# Minibinder variants against hydroxymyristoyl-ACP dehydratase

The target was hydroxymyristoyl-ACP dehydratase from Gammaproteobacteria.

Target sequence: MNPVDVICRIPADHPALPGHFPDNPVVPGVVLLELVQRQARVLAGFRDGPTRWQRIKFLRPVRPEQPIRLHIEGAADQFSFTIRTEDGEAVARGQCRHGPLA

Starting binder, the first parent: SRIVGEIDIDFEGVESEEEAWIVLFRFLNPPPEPQPPKTLEEAIKMLEELKESPEAMKILREILGVPFDRLDAKVYQDKDGNWKGQVIFYKNN

Computed backbone of the complex, before any changes:
Amino acid sequence: MNPVDVICRIPADHPALPGHFPDNPVVPGVVLLELVQRQARVLAGFRDGPTRWQRIKFLRPVRPEQPIRLHIEGAADQFSFTIRTEDGEAVARGQCRHGPLA
Amino acid sequence: SRIVGEIDIDFEGVESEEEAWIVLFRFLNPPPEPQPPKTLEEAIKMLEELKESPEAMKILREILGVPFDRLDAKVYQDKDGNWKGQVIFYKNN
């Protein structure tokens, strides 16, 4: 399992963001999790399937087009992640895993 | 129904139920909304509207990578008094 460490951004035209731009938009937290899961699947081999997101914490808002640094560590069945701003401020962190849910 | 996904959130700096619901709504709200909710009543109402939005549900399905039919959301305090959120995703039988 290779760690992931990449610079990403949520484009302003992302389908989950408002169609017209309010004065100070913030990227919803689920959109940040979408980014994390996509990078984990593409770059770290995280598998499809039912997921548990655990110990998720959002510390700082993210704006569209803002560069963020995503770090992912883990195995194909589970990973942890952090998101930071370019200057190192914590944005979010948490864990994701497969497992029996019900 | 069966559970097909779950998101557990540890809130940071949240000191009331009102704040917890507002933060949870903002976490879930991918569709356009010109202003975030300002009160508990607005947050709960907007969350219920979100739960019935086909566009929002489509985006959430993409995030989970599994099909689900509905979600439930709640906020609560743990034994240490910290506010937390939980979103559970269900597939109908």

All structures and binding effects described here came from computation rather than measurement.

1. Under I7T, the interface was predicted to become far weaker. Ile7, in the binder's first strand, had packed against target Trp53, whereas the threonine design could not be placed on the target with confidence. A smaller, polar side chain probably suited this aromatic surface poorly. The starting binder remained the parent.

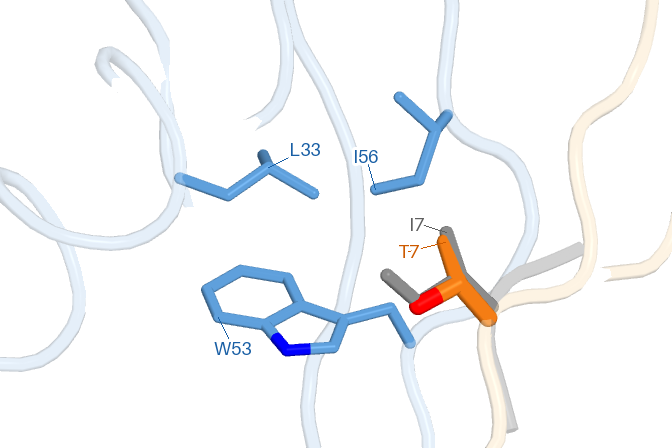
I7T beside target Leu33, Trp53 and Ile56, with the old side chain in gray, the new one in orange and target residues in blue. Each close-up shows one of several predicted models, with close polar atoms joined by dashes; the text follows the consensus of the predictions, so the two can differ.

2. With E33V applied, predicted binding was enhanced. Glu33, in a binder loop, had only grazed target Pro18, and valine made similarly faint contact with target Phe21. Removing a charge near these nonpolar residues may have helped, although such light contacts explained little. This design became the parent.

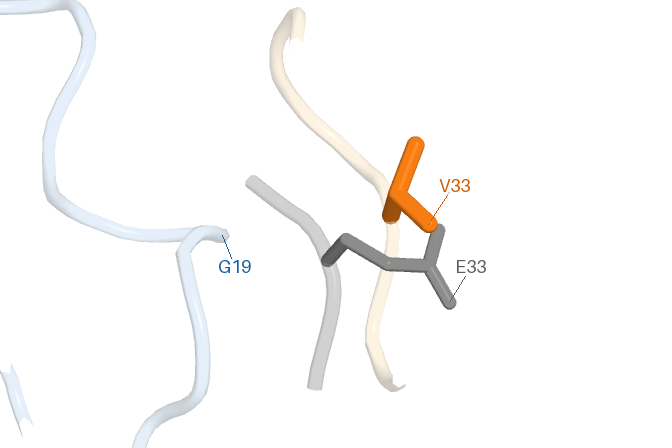
E33V beside target Gly19.

3. The P36L design's affinity was estimated to be close to the parent's. Binder loop residue Pro36 had rested against target Phe21, while leucine found no consistent partner. Binder Ile63 also lost its packing with target Trp53. Neither contact appeared essential, and the change was not kept.

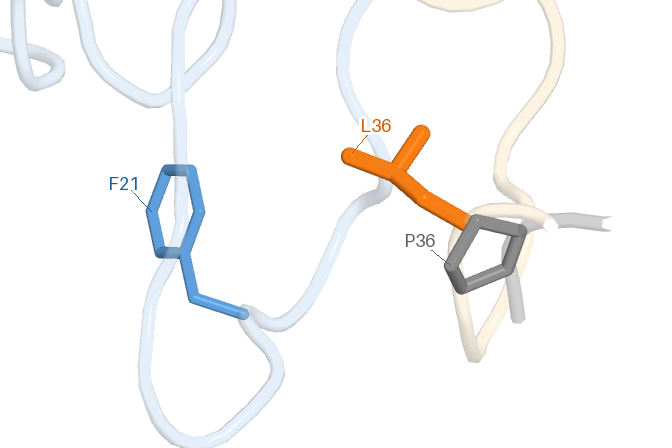
P36L beside target Phe21.

4. The I59M design was modelled as binding tighter than the parent. In the binder's third helix, Ile59 had lain against target Val30 and Glu34; methionine instead reached Pro15 and Ala16 in a target loop. Binder Pro31, Leu60 and Ile63 gained packing with target Leu17, Val30 and Val31, respectively. Binder Glu55 and Ile63 lost contact with target Pro15 and Leu33, respectively, and the salt bridge from binder Glu62 to target Arg38 disappeared. The longer, flexible side chain may have let the helix settle more favorably. This design became the parent, carrying E33V and I59M.

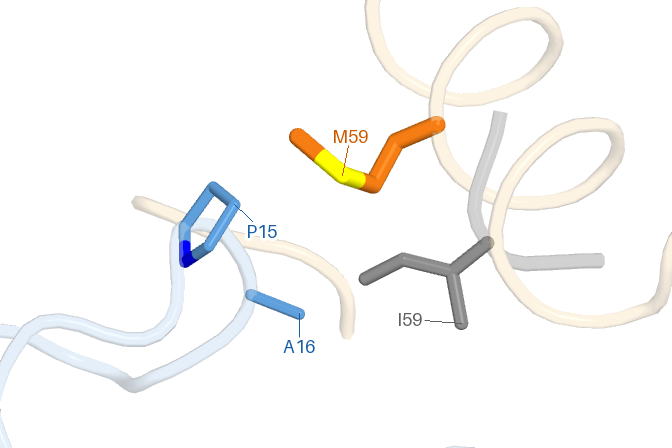
I59M beside target Pro15 and Ala16, with the old binder laid onto the new pose.

5. Against the parent, I3A was predicted to give a much poorer binder. Ile3, in the binder's first strand, had packed against target Leu101, and alanine still did, though with far less nonpolar surface to bury. That probably contributed to the drop. Elsewhere, binder Pro31 and Met59 parted from target Leu17 and Pro15, respectively. Isoleucine was retained.

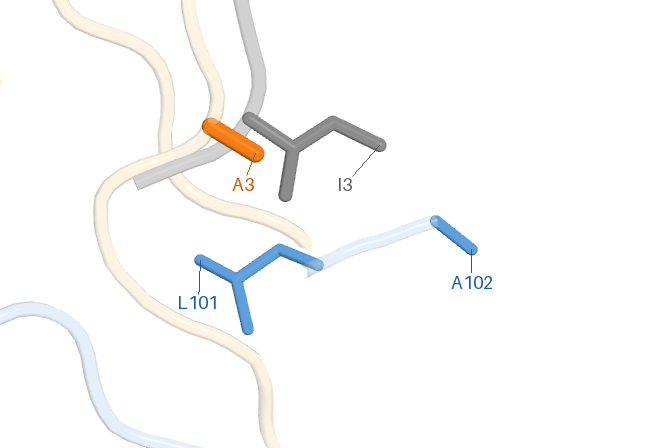
I3A beside target Leu101 and Ala102.

6. Under D10V, the computed interface became neither stronger nor weaker. Valine preserved the backbone hydrogen bond between Asp10, in the binder's first strand, and target Ile56. It added packing against target Arg55 and Lys57, and binder Val4 gained a backbone bond to target Thr51. These additions brought no clear benefit, suggesting that the position worked mainly through its backbone. The parent was unchanged.

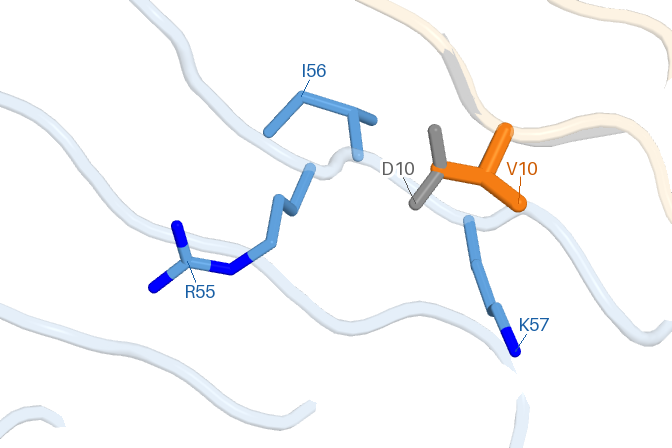
D10V beside target Arg55, Ile56 and Lys57.

7. With E62R applied, binding was expected to be greatly reduced. Glu62, in the binder's third helix, had only brushed target Glu34, and arginine formed no lasting contact despite its complementary charge. Binder Met59 lost its packing with target Pro15, and the backbone of binder Leu64 lost a hydrogen bond to target Gln37. The helix may have been unsettled, but the contacts did not fully explain so large an effect. The change was dropped.

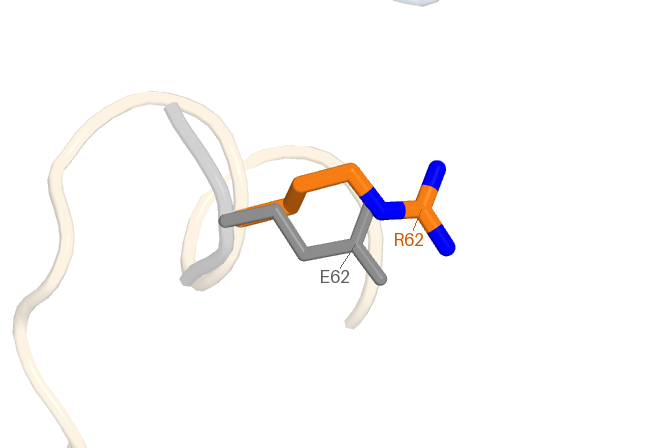
E62R, with no target residue close enough to be drawn.

8. The D8M design's estimated affinity was about the same as the parent's. Asp8, in the binder's first strand, had made backbone hydrogen bonds with target Trp53 and Ile56. Methionine kept these and added one with target Arg55, while binder Pro30 came against target Ala16. Backbone pairing does not require a particular side chain, which probably explained the tolerance. The parent stayed in place.

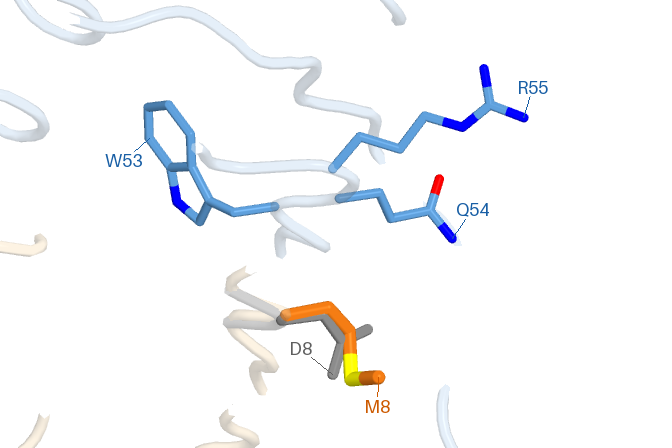
D8M beside target Trp53, Gln54 and Arg55.

9. The F27Y design and the parent were predicted to bind about equally. Phe27, in the binder's first helix, had packed against target Gly29, Val30, Leu33 and Phe58, with a backbone bond to Val30. Tyrosine kept only the Phe58 packing but bonded to the backbones of both Gly29 and Val30. Binder Asp10 gained contact with target Arg55, while binder Pro31 left target Ala16 and Leu17. Gains and losses may have balanced, and the change was not adopted.

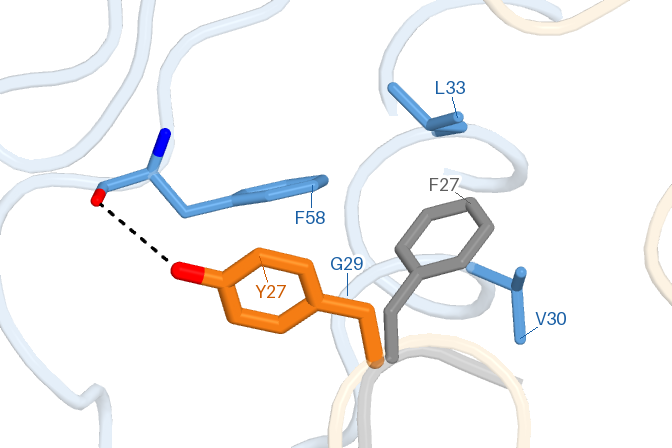
F27Y beside target Gly29, Val30, Leu33 and Phe58.

10. Against the parent, E6W was predicted to leave a far poorer binder. Glu6, in the binder's first strand, had formed a salt bridge with target Arg52 and backbone bonds with target Thr51 and Trp53. Tryptophan packed against target Arg52 and Leu101, giving up the salt bridge and the Thr51 bond. The binder shifted, rearranging the contacts of its third helix, pulling its Ile7 off target Leu33 and bringing its Glu62 near the like-charged target Glu34. Added bulk and lost charge were both plausible causes. Glutamate was retained.

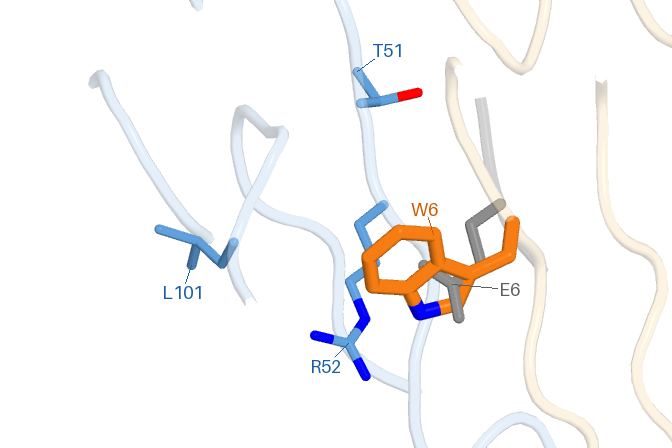
E6W beside target Thr51, Arg52 and Leu101.

11. Under I63N, the modelled interface became weaker. Ile63, in the binder's third helix, had nestled among target Ala16, Val30, Val31 and Glu34. Asparagine only skimmed these residues and target His14, and binder Leu64 lost its backbone bond to target Gln37. A polar amide was probably a poor substitute on this largely nonpolar patch. The change was discarded.

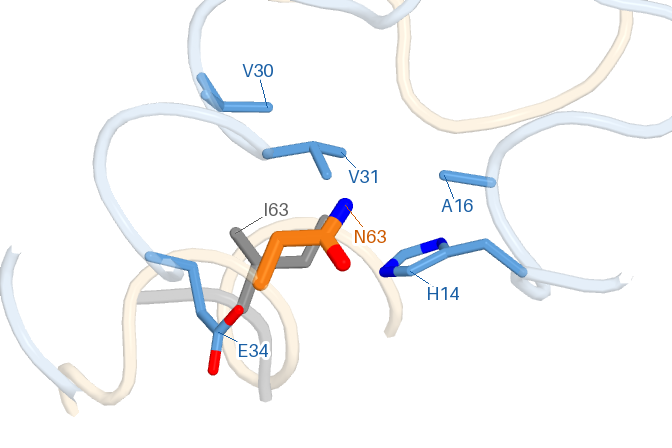
I63N beside target His14, Ala16, Val30, Val31 and Glu34.

12. With F27D applied, predicted binding was maintained. Aspartate in the binder's first helix still contacted target Phe58, but lost the ring's packing with target Gly29, Val30 and Leu33, and the backbone bond moved from Val30 to Gly29. Together with F27Y, this suggested that much of the ring's packing was dispensable. The links from binder Pro31 to target Leu17 and binder Leu64 to target Gln37 also vanished without evident cost. The parent was kept.

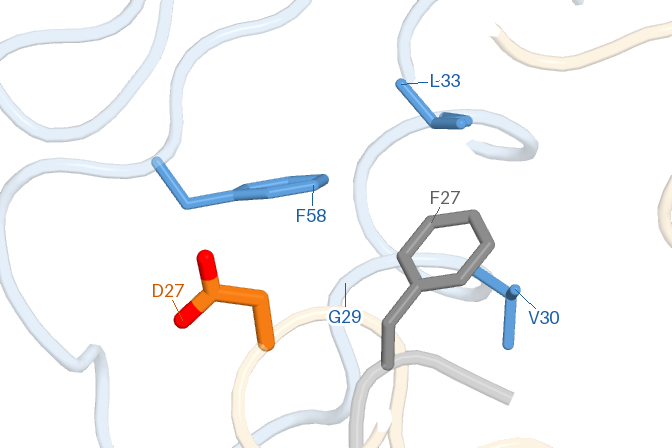
F27D beside target Gly29, Val30, Leu33 and Phe58.

13. The L28M design's affinity was estimated to be lower than the parent's. Leu28, in the binder's first helix, had lightly touched target Val30, and methionine made only marginal contact with target Pro28 and Val30. Binder Ile3 and Pro31 lost their packing with target Leu101 and Leu17, respectively. The local contacts offered little explanation, so the effect may have been indirect. Leucine stayed.

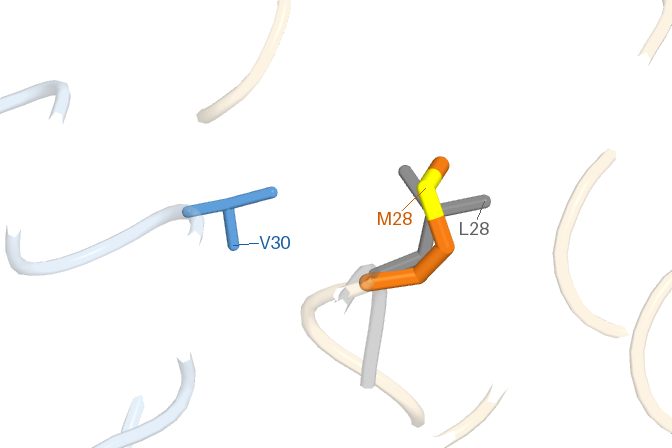
L28M beside target Val30.

14. The G5N design was computed to bind more weakly than the parent. Gly5, in the binder's first strand, had sat just within reach of target Thr51 and Leu101. Asparagine hydrogen-bonded to Thr51, and binder Asp10 and Pro36 gained packing, while binder Pro31 and Leu64 lost their respective links to target Leu17 and Gln37. Fitting a side chain here may have cost more than the new bond returned. The change was not kept.

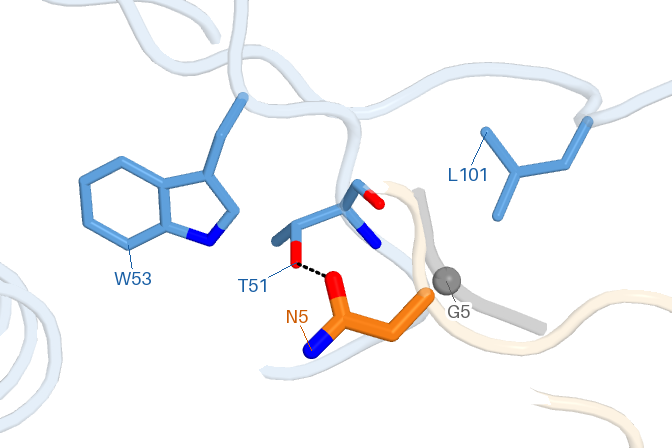
G5N beside target Thr51, Trp53 and Leu101.

15. Against the parent, I7V was predicted to give a poorer binder. Valine in the binder's first strand still packed against target Leu33 and Trp53, as isoleucine had, and binder Asp10 gained contact with target Lys57. Being one carbon smaller, valine probably filled the space less well. The larger loss with threonine, in an earlier parent, suggested that polarity added a further penalty. Isoleucine was retained.

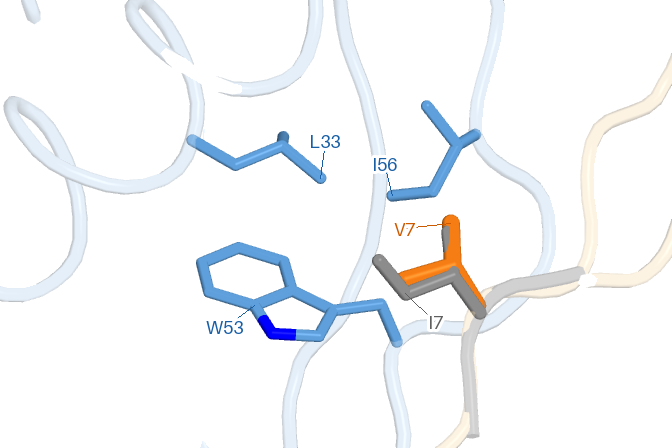
I7V beside target Leu33, Trp53 and Ile56.

16. Under P31L, the interface was predicted to become stronger. Binder loop residue Pro31 had packed against target Ala16 and Leu17, whereas leucine only grazed target Pro18 and His20. However, binder Arg26 now lay against target Phe21, and the backbones of binder Asn29 and Val4 bonded to target His20 and Thr51, respectively. Removing proline's constraint may have let the loop fit the target better. The change was carried forward.

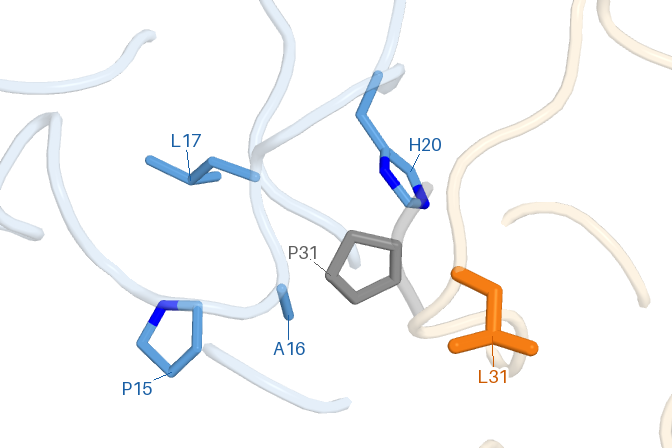
P31L beside target Pro15, Ala16, Leu17 and His20.

The best design overall combined E33V, I59M and P31L. It was predicted to bind far better than the starting binder, and its interface was modelled with confidence.

Final sequence: SRIVGEIDIDFEGVESEEEAWIVLFRFLNPLPVPQPPKTLEEAIKMLEELKESPEAMKMLREILGVPFDRLDAKVYQDKDGNWKGQVIFYKNN

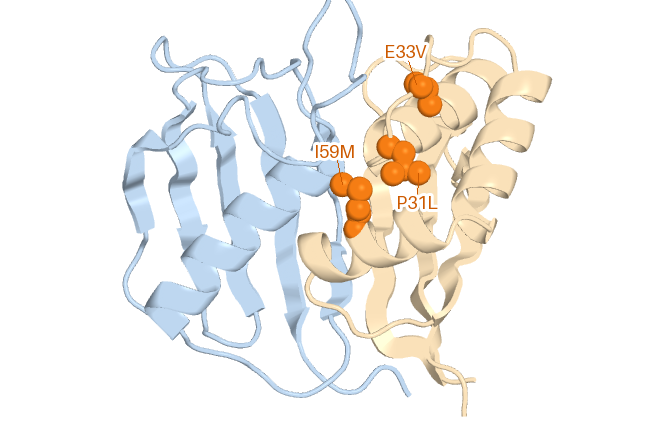
The whole final complex, with the target in pale blue, the binder in pale orange and side chains that differ from the start as orange spheres.

The predictions favored a binder strand paired, backbone to backbone, with target Thr51 through Ile56. Along it, they preferred isoleucine at binder position 3 against target Leu101, isoleucine at 7 against target Leu33 and Trp53, glycine at 5 and glutamate at 6. Binder positions 8 and 10 tolerated nonpolar replacements. Binder Ile9 against target Ile56, and the salt bridge from binder Glu12 to target Lys57, extended this surface but were never varied.

In the binder's third helix, the predictions favored nonpolar side chains: Met59 against target Pro15 and Ala16, and Ile63 against target Val30 and Val31. They also preferred Leu31 and Val33 in the binder loop facing target Pro18 to Phe21. Binder position 27 accepted tyrosine or aspartate despite phenylalanine's extensive packing.

The binder changes to avoid, on these predictions, were smaller side chains at 3 and 7, polar ones at 7 and 63, asparagine at 5 and tryptophan at 6. Methionine at 28 and arginine at 62 were also disfavored, so a position that scarcely contacted the target was not necessarily free to change.